Side-chain substitutions in an antibody against ribosomal protein bS20

The target is small ribosomal subunit protein bS20: MANHKSAKKMIKVIAKRTLINKMRKSKTRTAIRNLVDIIKSGDKENVVLAFRNAESNLHKCVNKGVIHRNTAARKISRLNAKVKALMTA

The starting antibody Fv has a heavy chain (HC) and a light chain (LC), each numbered sequentially: VH: QVQLVQSGAEVKKPGASVKVSCKASGYTFTFVVLHWVRQAPGQGLEWMGWINPEFGNTKYHQNFKDRVTMTRDTSISTAYMELSRLRSDDTAVYYCARAGPEGLSETALAYWGQGTTVTVSS VL: DIVMSQSPSSLSASVGDRVTITCKSSQSLYSSIFNRILLAWYQQKPGKSPKLLIYWASNLESGVPDRFSGSGSGTDFTLTISSLQPEDFATYYCQQSLNLPTFGQGTKLEIK

The predicted pose of the binder on its target:
């Protein structure tokens, strides 16, 4: 039972990290939804800023190990294609 | 090869509706916005609107927004333009068109359908 | 809407002539996103779809003869045909894509 305190501390650290990561995922989903809404409205003026915000949130998730680098890159590429479709309309 | 193939010529009476189709091939249909442009006899080109086939969202020129509906069926790579409450001055050739290749003519209409003649007469 | 004004509305010229068509926009057509001037030129022959000639004010579309050239900046643009050929009989349109696409009213080129 010498490591009972250490085990309890580790459980608290894991729980906090899990919550923070859940919040990062939720923030990223919100940024992507906002970008998609702007694309659908045909708003060329705001779409680049919204894309950069979504991209930033995806990069933060990669840097914190919440999603794999390749998953983020693929999602960024797909979002970029949608932005380009609007900007070349 | 990118192709846009439109439906055949139509003759309509005033007050009717017309629905023109544009079948796309040679590219991923949902990646590029499709435009509709018309041309009355002896007149210039008039932009009507666009549809983004991915979401089905549209942008219409103010002159047409109350009478035009643009739709698509992604399962058959086909876009549609429907114009209702037709008037004799809607007699025109109707075109679908899309942007050119990325990095090149991507901001210009490089690919055009063959046009669909719509005649509105009493 | 960005207004596109072409001049002349029509002109007659002989084979071999140098032809210049102008287009004026109601505002600058420069896009910082593309770092380009979003101005295009089209040729249209009777009964045919428009054909893209020039994009980004001065870039030739693939397959377009090099006797066609485009220039201009700000709000003033030109299409030049250096030596007119019989197949250049057509109507020419400028078009902007910075915002909702708009076309010039067209310039009809006829051979004398």
């Amino acid at each position: 039972m010498a490591n009972h305190k250490s085990a309890k501390k580790m459980i608290k650290v894991i729980a906090k990290r899990t919550l923070i990561n859940k919040m990062r995922k939720s923030k990223t989903r919100t940024a992507i939804r906002n970008l998609v809404d702007i694309i659908k409205s045909g708003d060329k003026e705001n779409v680049v800023l919204a894309f950069r915000n979504a991209e930033s949130n995806l990069h933060k998730c990669v840097n914190k190990g919440v999603i794999h680098r390749n998953t983020a890159a693929r999602k960024i590429s797909r979002l970029n294609a949608k932005v380009k479709a609007l900007m070349t309309a | 090869q990118v192709q846009l193939v439109q439906s055949g010529a139509e003759v309509k009476k005033p007050g009717a509706s017309v629905k023109v189709s544009c079948k796309a091939s040679g590219y991923t249909f949902t990646f590029v916005v499709l435009h509709w442009v018309r041309q009355a006899p002896g007149q210039g080109l008039e932009w009507m609107g666009w549809i983004n086939p991915e979401f089905g969202n549209t942008k219409y020129h103010q002159n047409f927004k109350d009478r035009v509906t643009m739709t698509r069926d992604t399962s058959i790579s086909t876009a549609y333009m429907e114009l209702s409450r037709l008037r004799s001055d809607d007699t025109a050739v109707y075109y679908c068109a899309r942007a050119g290749p990325e990095g090149l003519s991507e901001t210009a209409l490089a690919y055009w359908g063959q046009g669909t003649t719509v005649t509105v007469s009493s | 809407d960005i207004v596109m004004s072409q001049s002349p509305s029509s002109l007659s010229a002989s084979v071999g002539d140098r032809v210049t068509i102008t287009c004026k926009s109601s505002q600058s057509l420069y896009s910082s996103i593309f770092n380009r001037i979003l101005l295009a030129w089209y040729q249209q022959k009777p009964g045919k779809s428009p054909k893209l000639l020039i994009y980004w004010a001065s870039n030739l579309e693939s397959g377009v003869p090099d006797r066609f050239s485009g220039s201009g900046s700000g709000t003033d643009f030109t299409l030049t045909i250096s030596s007119l050929q019989p197949e250049d009989f057509a109507t020419y349109y400028c078009q902007q894509s910075l915002n909702l696409p708009t076309f010039g009213q067209g310039t009809k080129l006829e051979i004398k």

Every structure and effect on binding described here is a prediction model's estimate, presumably a reasonable one, and none has been measured.

What does LC Leu98Arg do in CDR-L3? It is predicted to diminish binding, so the starting design remains the reference, the best design so far. The leucine only grazes target Lys44, and with arginine the model cannot place the antibody reliably. So faint a contact does little to explain the loss.

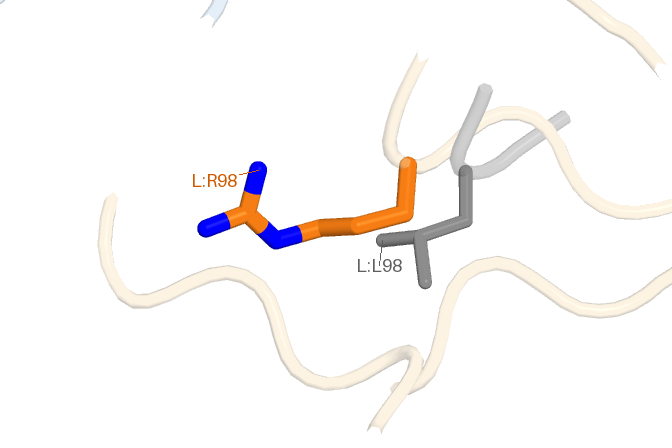
LC Leu98Arg is shown with the old side chain in gray and the new in orange, and no target residue, otherwise blue, is near enough to draw. Dashes in these pictures mark polar contacts in a single prediction; the description keeps to bonds found in a majority of the models.

Can tyrosine stand in for tryptophan in CDR-H2? HC Trp50Tyr is predicted to be very damaging. The tryptophan lies against target Gly42, Leu86 and Ala89, while the variant has no dependable pose. Tyrosine is aromatic too, but its single ring probably cannot cover the same nonpolar patch.

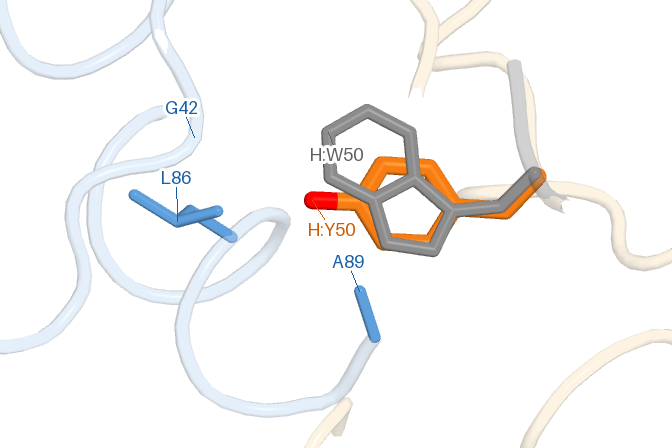
HC Trp50Tyr is laid onto the reference pose beside target Gly42, Leu86 and Ala89.

How does LC Ile37Asn in CDR-L1 fare? It is superior by the score and becomes the reference. Neither side chain keeps steady contact with the target, but HC Lys59 gains a hydrogen bond to the backbone of target Ser41. The effect is presumably indirect, and the contacts do not show how it arises.

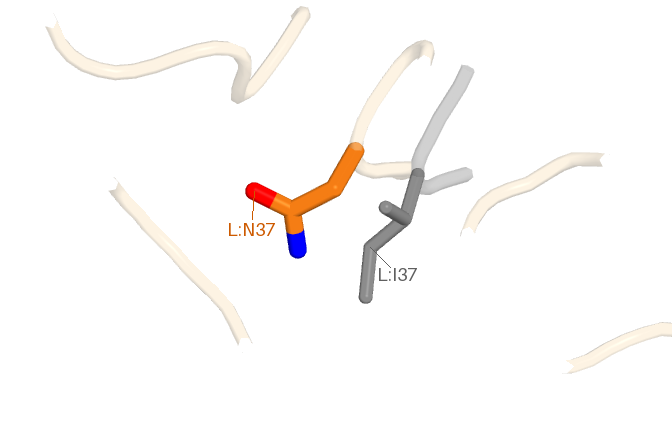
LC Ile37Asn is shown with no target residue close enough to draw.

What about adding a hydroxyl in the same loop, with LC Phe34Tyr? This is predicted to weaken binding greatly. The phenylalanine rests on target Met87 and Thr88, and with tyrosine the model finds no convincing arrangement. The hydroxyl may lack room, or be buried without a hydrogen-bond partner.

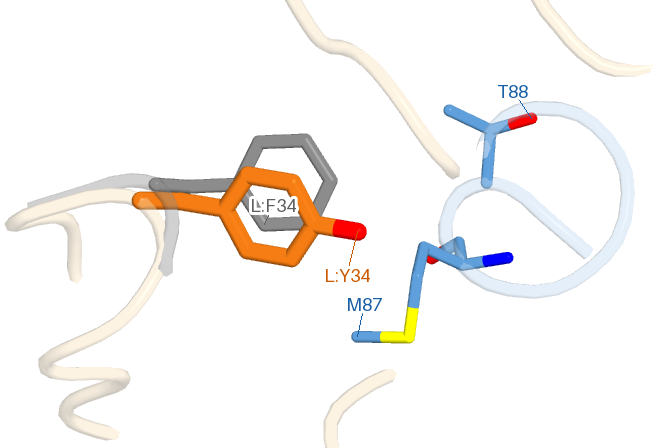
LC Phe34Tyr is laid onto the reference pose beside target Met87 and Thr88.

And what happens with leucine there? LC Phe34Leu is far inferior by the score, and the pose is again uncertain. Leucine is nonpolar but lacks the broad, flat ring. Together, the two steps suggest that the surface at target Met87 and Thr88 selects for shape as well as hydrophobicity. Phenylalanine stays.

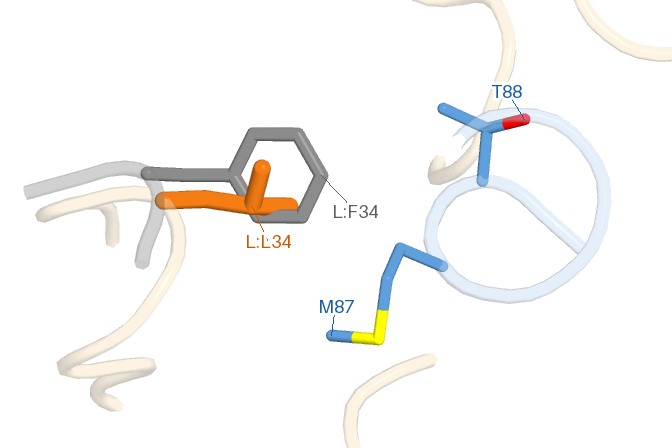
LC Phe34Leu is overlaid on the reference pose with target Met87 and Thr88.

How does CDR-H2 respond to HC Asn57Arg? The substitution is predicted to diminish binding sharply. The asparagine sits against target Lys40 and hydrogen-bonds to its backbone, whereas the arginine variant cannot be positioned with confidence. A long side chain may simply not fit so near the target's main chain.

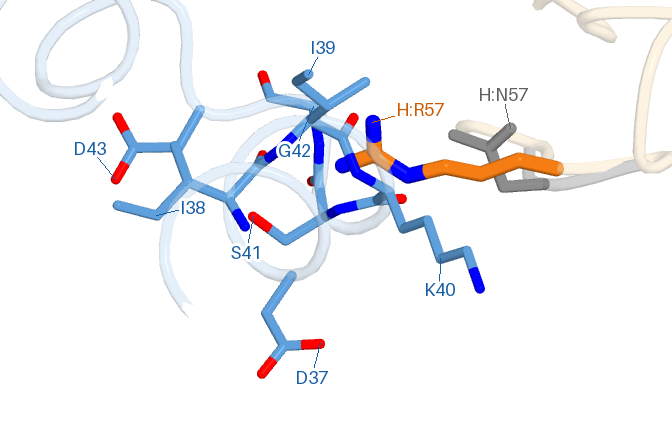
HC Asn57Arg is laid onto the reference pose beside the target stretch from Asp37 to Asp43.

What comes of LC Ile33Tyr in CDR-L1? It is predicted to boost binding and is carried forward. Isoleucine touches target Val48 and Met87, and tyrosine keeps both while reaching target Lys84. HC Glu106 also gains a salt bridge to that lysine, so the ring may help hold its flexible chain in place. The gain comes despite lost packing between HC Glu54 and target Lys82, and between HC Phe55 and target Ile39.

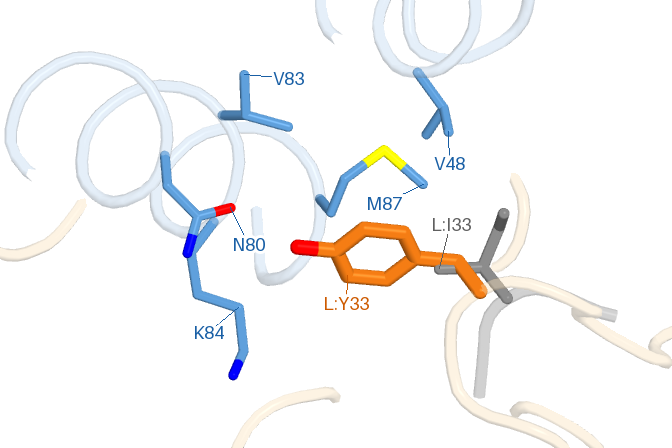
LC Ile33Tyr is shown with target Val48, Asn80, Val83, Lys84 and Met87.

What is the effect of HC His35Gln in CDR-H1? It is predicted to be tolerated, with no clear gain, and the reference keeps histidine. The histidine meets target Ala89, which glutamine only brushes, while LC Tyr33 picks up target Val83. Either the histidine's contact is minor or the new one offsets its loss.

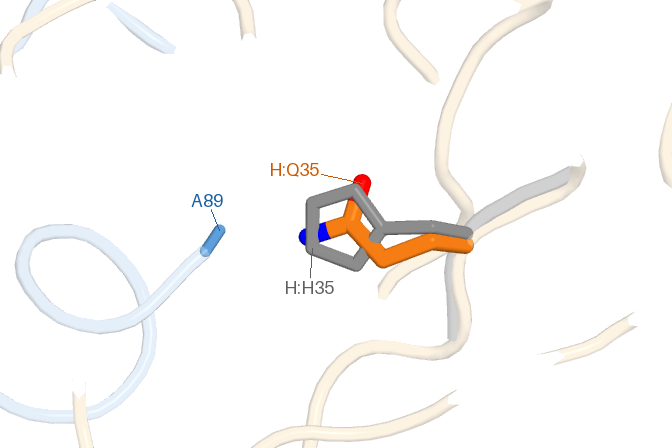
HC His35Gln is shown next to target Ala89.

How does HC Glu106Val play out in CDR-H3? It is predicted to be severely damaging. The glutamate forms a salt bridge with target Lys84 and leans on target Thr88. Valine has no charge to offer and hardly reaches the threonine. Target Lys84 also loses its salt bridge to HC Glu102 and its contact with LC Tyr33, and a new contact between HC Thr107 and target Thr88 does not compensate. The interactions around this lysine appear to depend on one another.

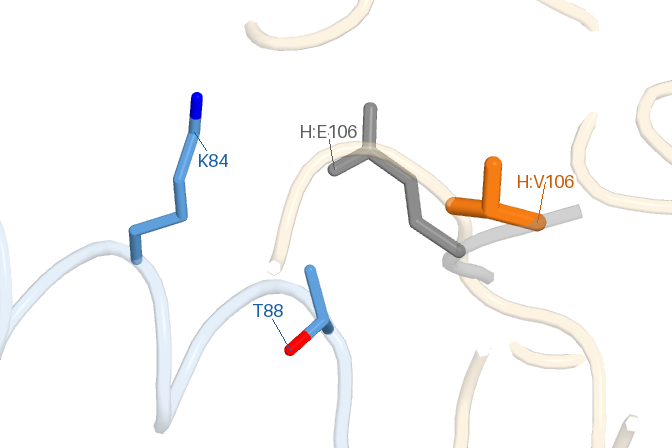
HC Glu106Val is shown with target Lys84 and Thr88.

What does HC Asn57Ser change? By the score it is about level with the reference, and it is not kept. Serine still touches target Lys40 but loses the backbone hydrogen bond. Nearby, HC Glu54 settles against target Lys82, and HC Phe55 against target Val36 and Ile39. The hydrogen bond thus seems dispensable, at least when a small residue lets its neighbors close in.

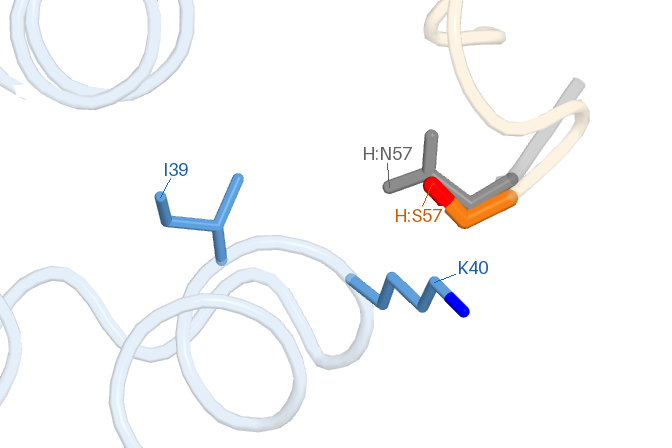
HC Asn57Ser is shown with target Ile39 and Lys40.

Can methionine do the job of the CDR-L1 tyrosine? LC Tyr33Met is predicted to weaken binding substantially. Tyrosine spans target Val48, Lys84 and Met87, of which methionine retains only Met87. Added packing of HC Val33 with target Ala85 and HC Glu54 with target Lys82 does not make up for it. A rigid ring probably bridges this patch better than a thin, flexible chain.

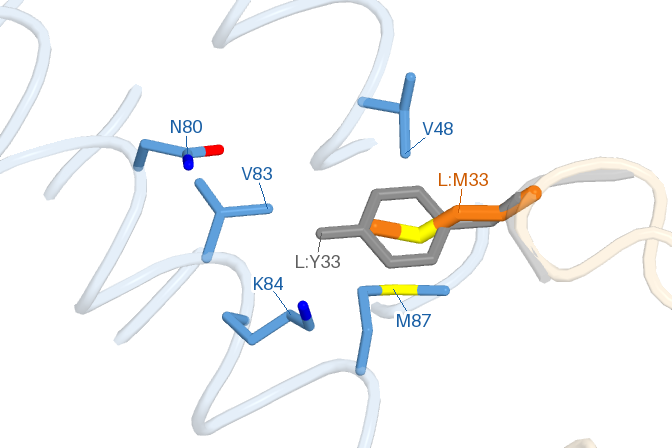
LC Tyr33Met is shown with target Val48, Asn80, Val83, Lys84 and Met87.

Does the length of the acidic side chain in CDR-H2 matter? HC Glu54Asp leaves predicted binding about the same, so glutamate stays. Both acids form the salt bridge with target Lys82, and in the variant HC Phe55 regains target Ile39. The lysine is presumably flexible enough to meet either carboxylate.

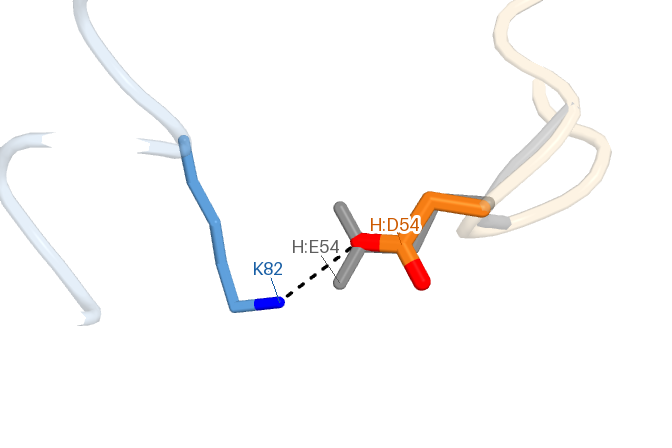
HC Glu54Asp is shown next to target Lys82.

What follows from HC Asn52Tyr in the same loop? It is predicted to strengthen binding and joins the reference. The asparagine has no lasting contact with the target, whereas tyrosine reaches target Ile39, Lys82 and Ala85. HC Glu54 also regains its packing with target Lys82, and HC Phe55 with target Val36 and Ile39. The ring seems to fill unused space and help seat the loop.

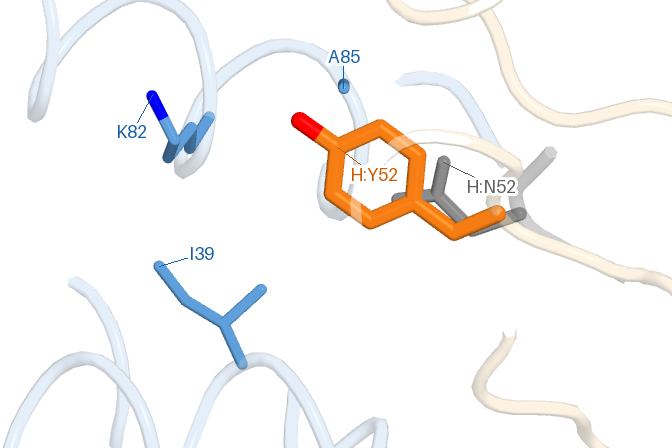
HC Asn52Tyr is shown with target Ile39, Lys82 and Ala85.

With that tyrosine in place, how does HC Trp50Thr compare? It is far inferior by the score. Threonine keeps none of the tryptophan's contacts with target Gly42, Leu86 and Ala89. HC Tyr52 picks up target Leu86 but gives up Ile39 and Ala85, and HC Glu54 loses packing with target Lys82. As with the earlier tyrosine substitution at this position, the likely problem is the loss of the large indole surface.

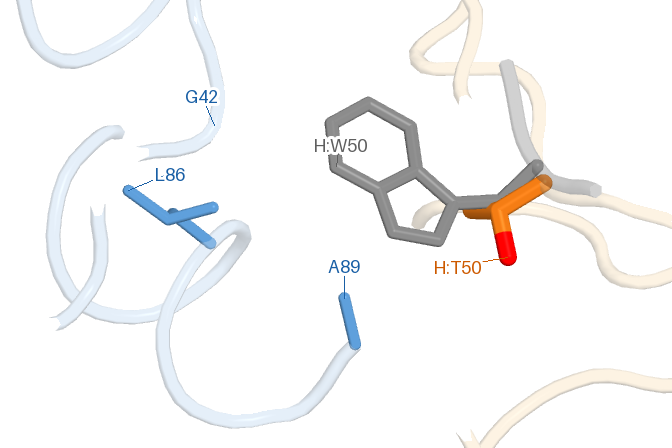
HC Trp50Thr is shown with target Gly42, Leu86 and Ala89.

What does removing a methyl group in CDR-H3 do? HC Ala110Gly is predicted to be roughly neutral and is not carried forward. Neither residue engages the target steadily, which fits the lack of change.

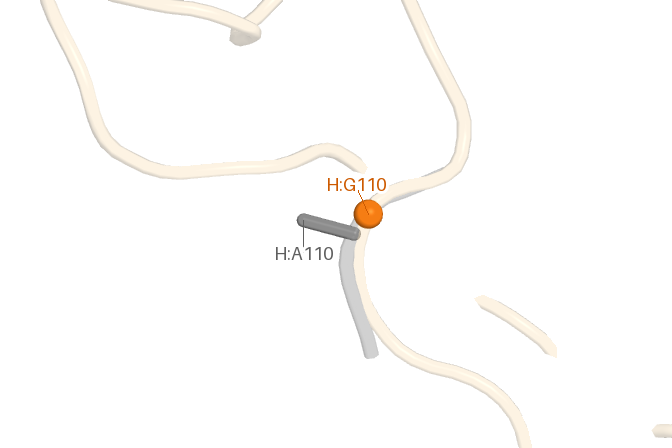
HC Ala110Gly is shown with no target residue within drawing range.

Where does HC Asn57His land? It is predicted to diminish binding steeply. In the current reference, asparagine hydrogen-bonds to the backbone of target Ile39 and Lys40. Histidine still touches Lys40 but forms neither bond. HC Tyr52, Glu54 and Phe55 also lose packing with target Ile39, Lys82 and Val36, respectively. With serine tolerated and both arginine and histidine damaging, bulk is the likeliest cause.

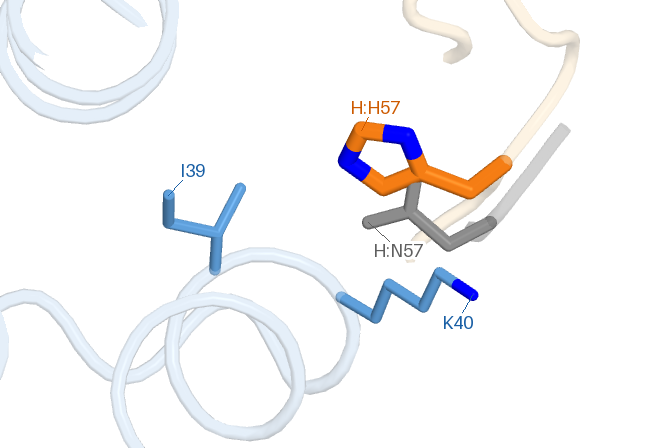
HC Asn57His is shown with target Ile39 and Lys40.

What if an amide replaces a ring, as in HC Tyr52Gln? The variant is inferior by the score. Tyrosine contacts target Ile39, Lys82 and Ala85, while glutamine merely skims Ile39. The packing that HC Glu54 and Phe55 gain alongside the tyrosine disappears too. Both amides tried here trail tyrosine, which suggests that its ring supports those neighbors.

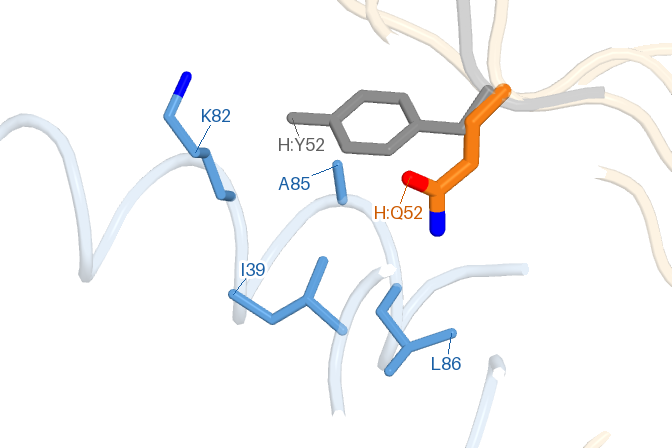
HC Tyr52Gln is shown with target Ile39, Lys82, Ala85 and Leu86.

How does CDR-L3 take LC Leu98Lys? It is predicted to be tolerated, and the reference is unchanged. Lysine, like leucine, makes only glancing contact with target Lys44. Positive charge alone is therefore unlikely to explain the earlier result with arginine.

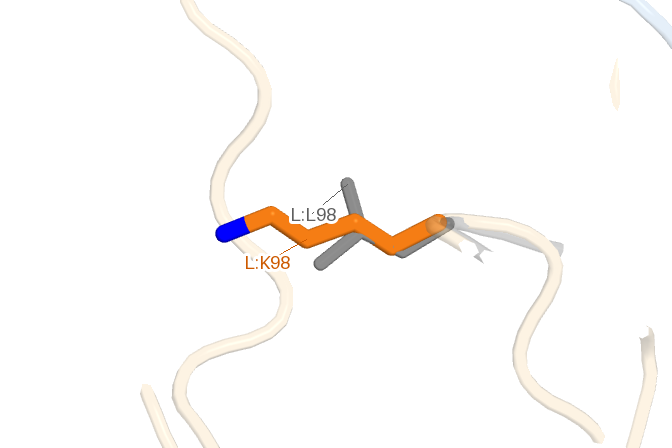
LC Leu98Lys is shown with no target residue near enough to appear.

The best design overall carries LC Ile37Asn, LC Ile33Tyr and HC Asn52Tyr. It is far superior to the start by the score, and its interface is predicted with confidence. Its sequence is: VH: QVQLVQSGAEVKKPGASVKVSCKASGYTFTFVVLHWVRQAPGQGLEWMGWIYPEFGNTKYHQNFKDRVTMTRDTSISTAYMELSRLRSDDTAVYYCARAGPEGLSETALAYWGQGTTVTVSS VL: DIVMSQSPSSLSASVGDRVTITCKSSQSLYSSYFNRNLLAWYQQKPGKSPKLLIYWASNLESGVPDRFSGSGSGTDFTLTISSLQPEDFATYYCQQSLNLPTFGQGTKLEIK

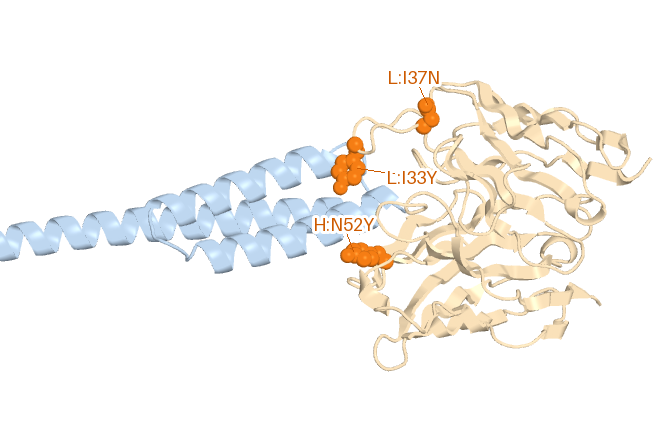
The whole final complex is shown with the target in pale blue, the antibody in pale orange and the side chains that differ from the start as orange spheres.

For this target, the predictions favor aromatic side chains matched to particular patches of its helical surface. In CDR-H2, that means HC Trp50 over target Gly42, Leu86 and Ala89, with HC Tyr52 and Phe55 around target Ile39 and Lys82. In CDR-L1, it means LC Tyr33 across target Val48, Lys84 and Met87, and LC Phe34 on target Met87 and Thr88. LC Asn37 is preferred to isoleucine, though it makes no steady contact.

The predictions also favor acids facing the target's lysines: HC Glu102 and Glu106 at target Lys84, and either glutamate or aspartate at HC position 54 for target Lys82. HC position 57, close to the target's backbone, suits a small polar residue such as asparagine or serine. Glutamine at HC 35, glycine at HC 110 and lysine at LC 98 make little predicted difference. The changes to avoid are shrinking HC Trp50, trading either added tyrosine for a flexible chain, putting tyrosine or leucine in place of LC Phe34, adding bulk at HC 57, placing arginine at LC 98, and giving up the acid at HC 106.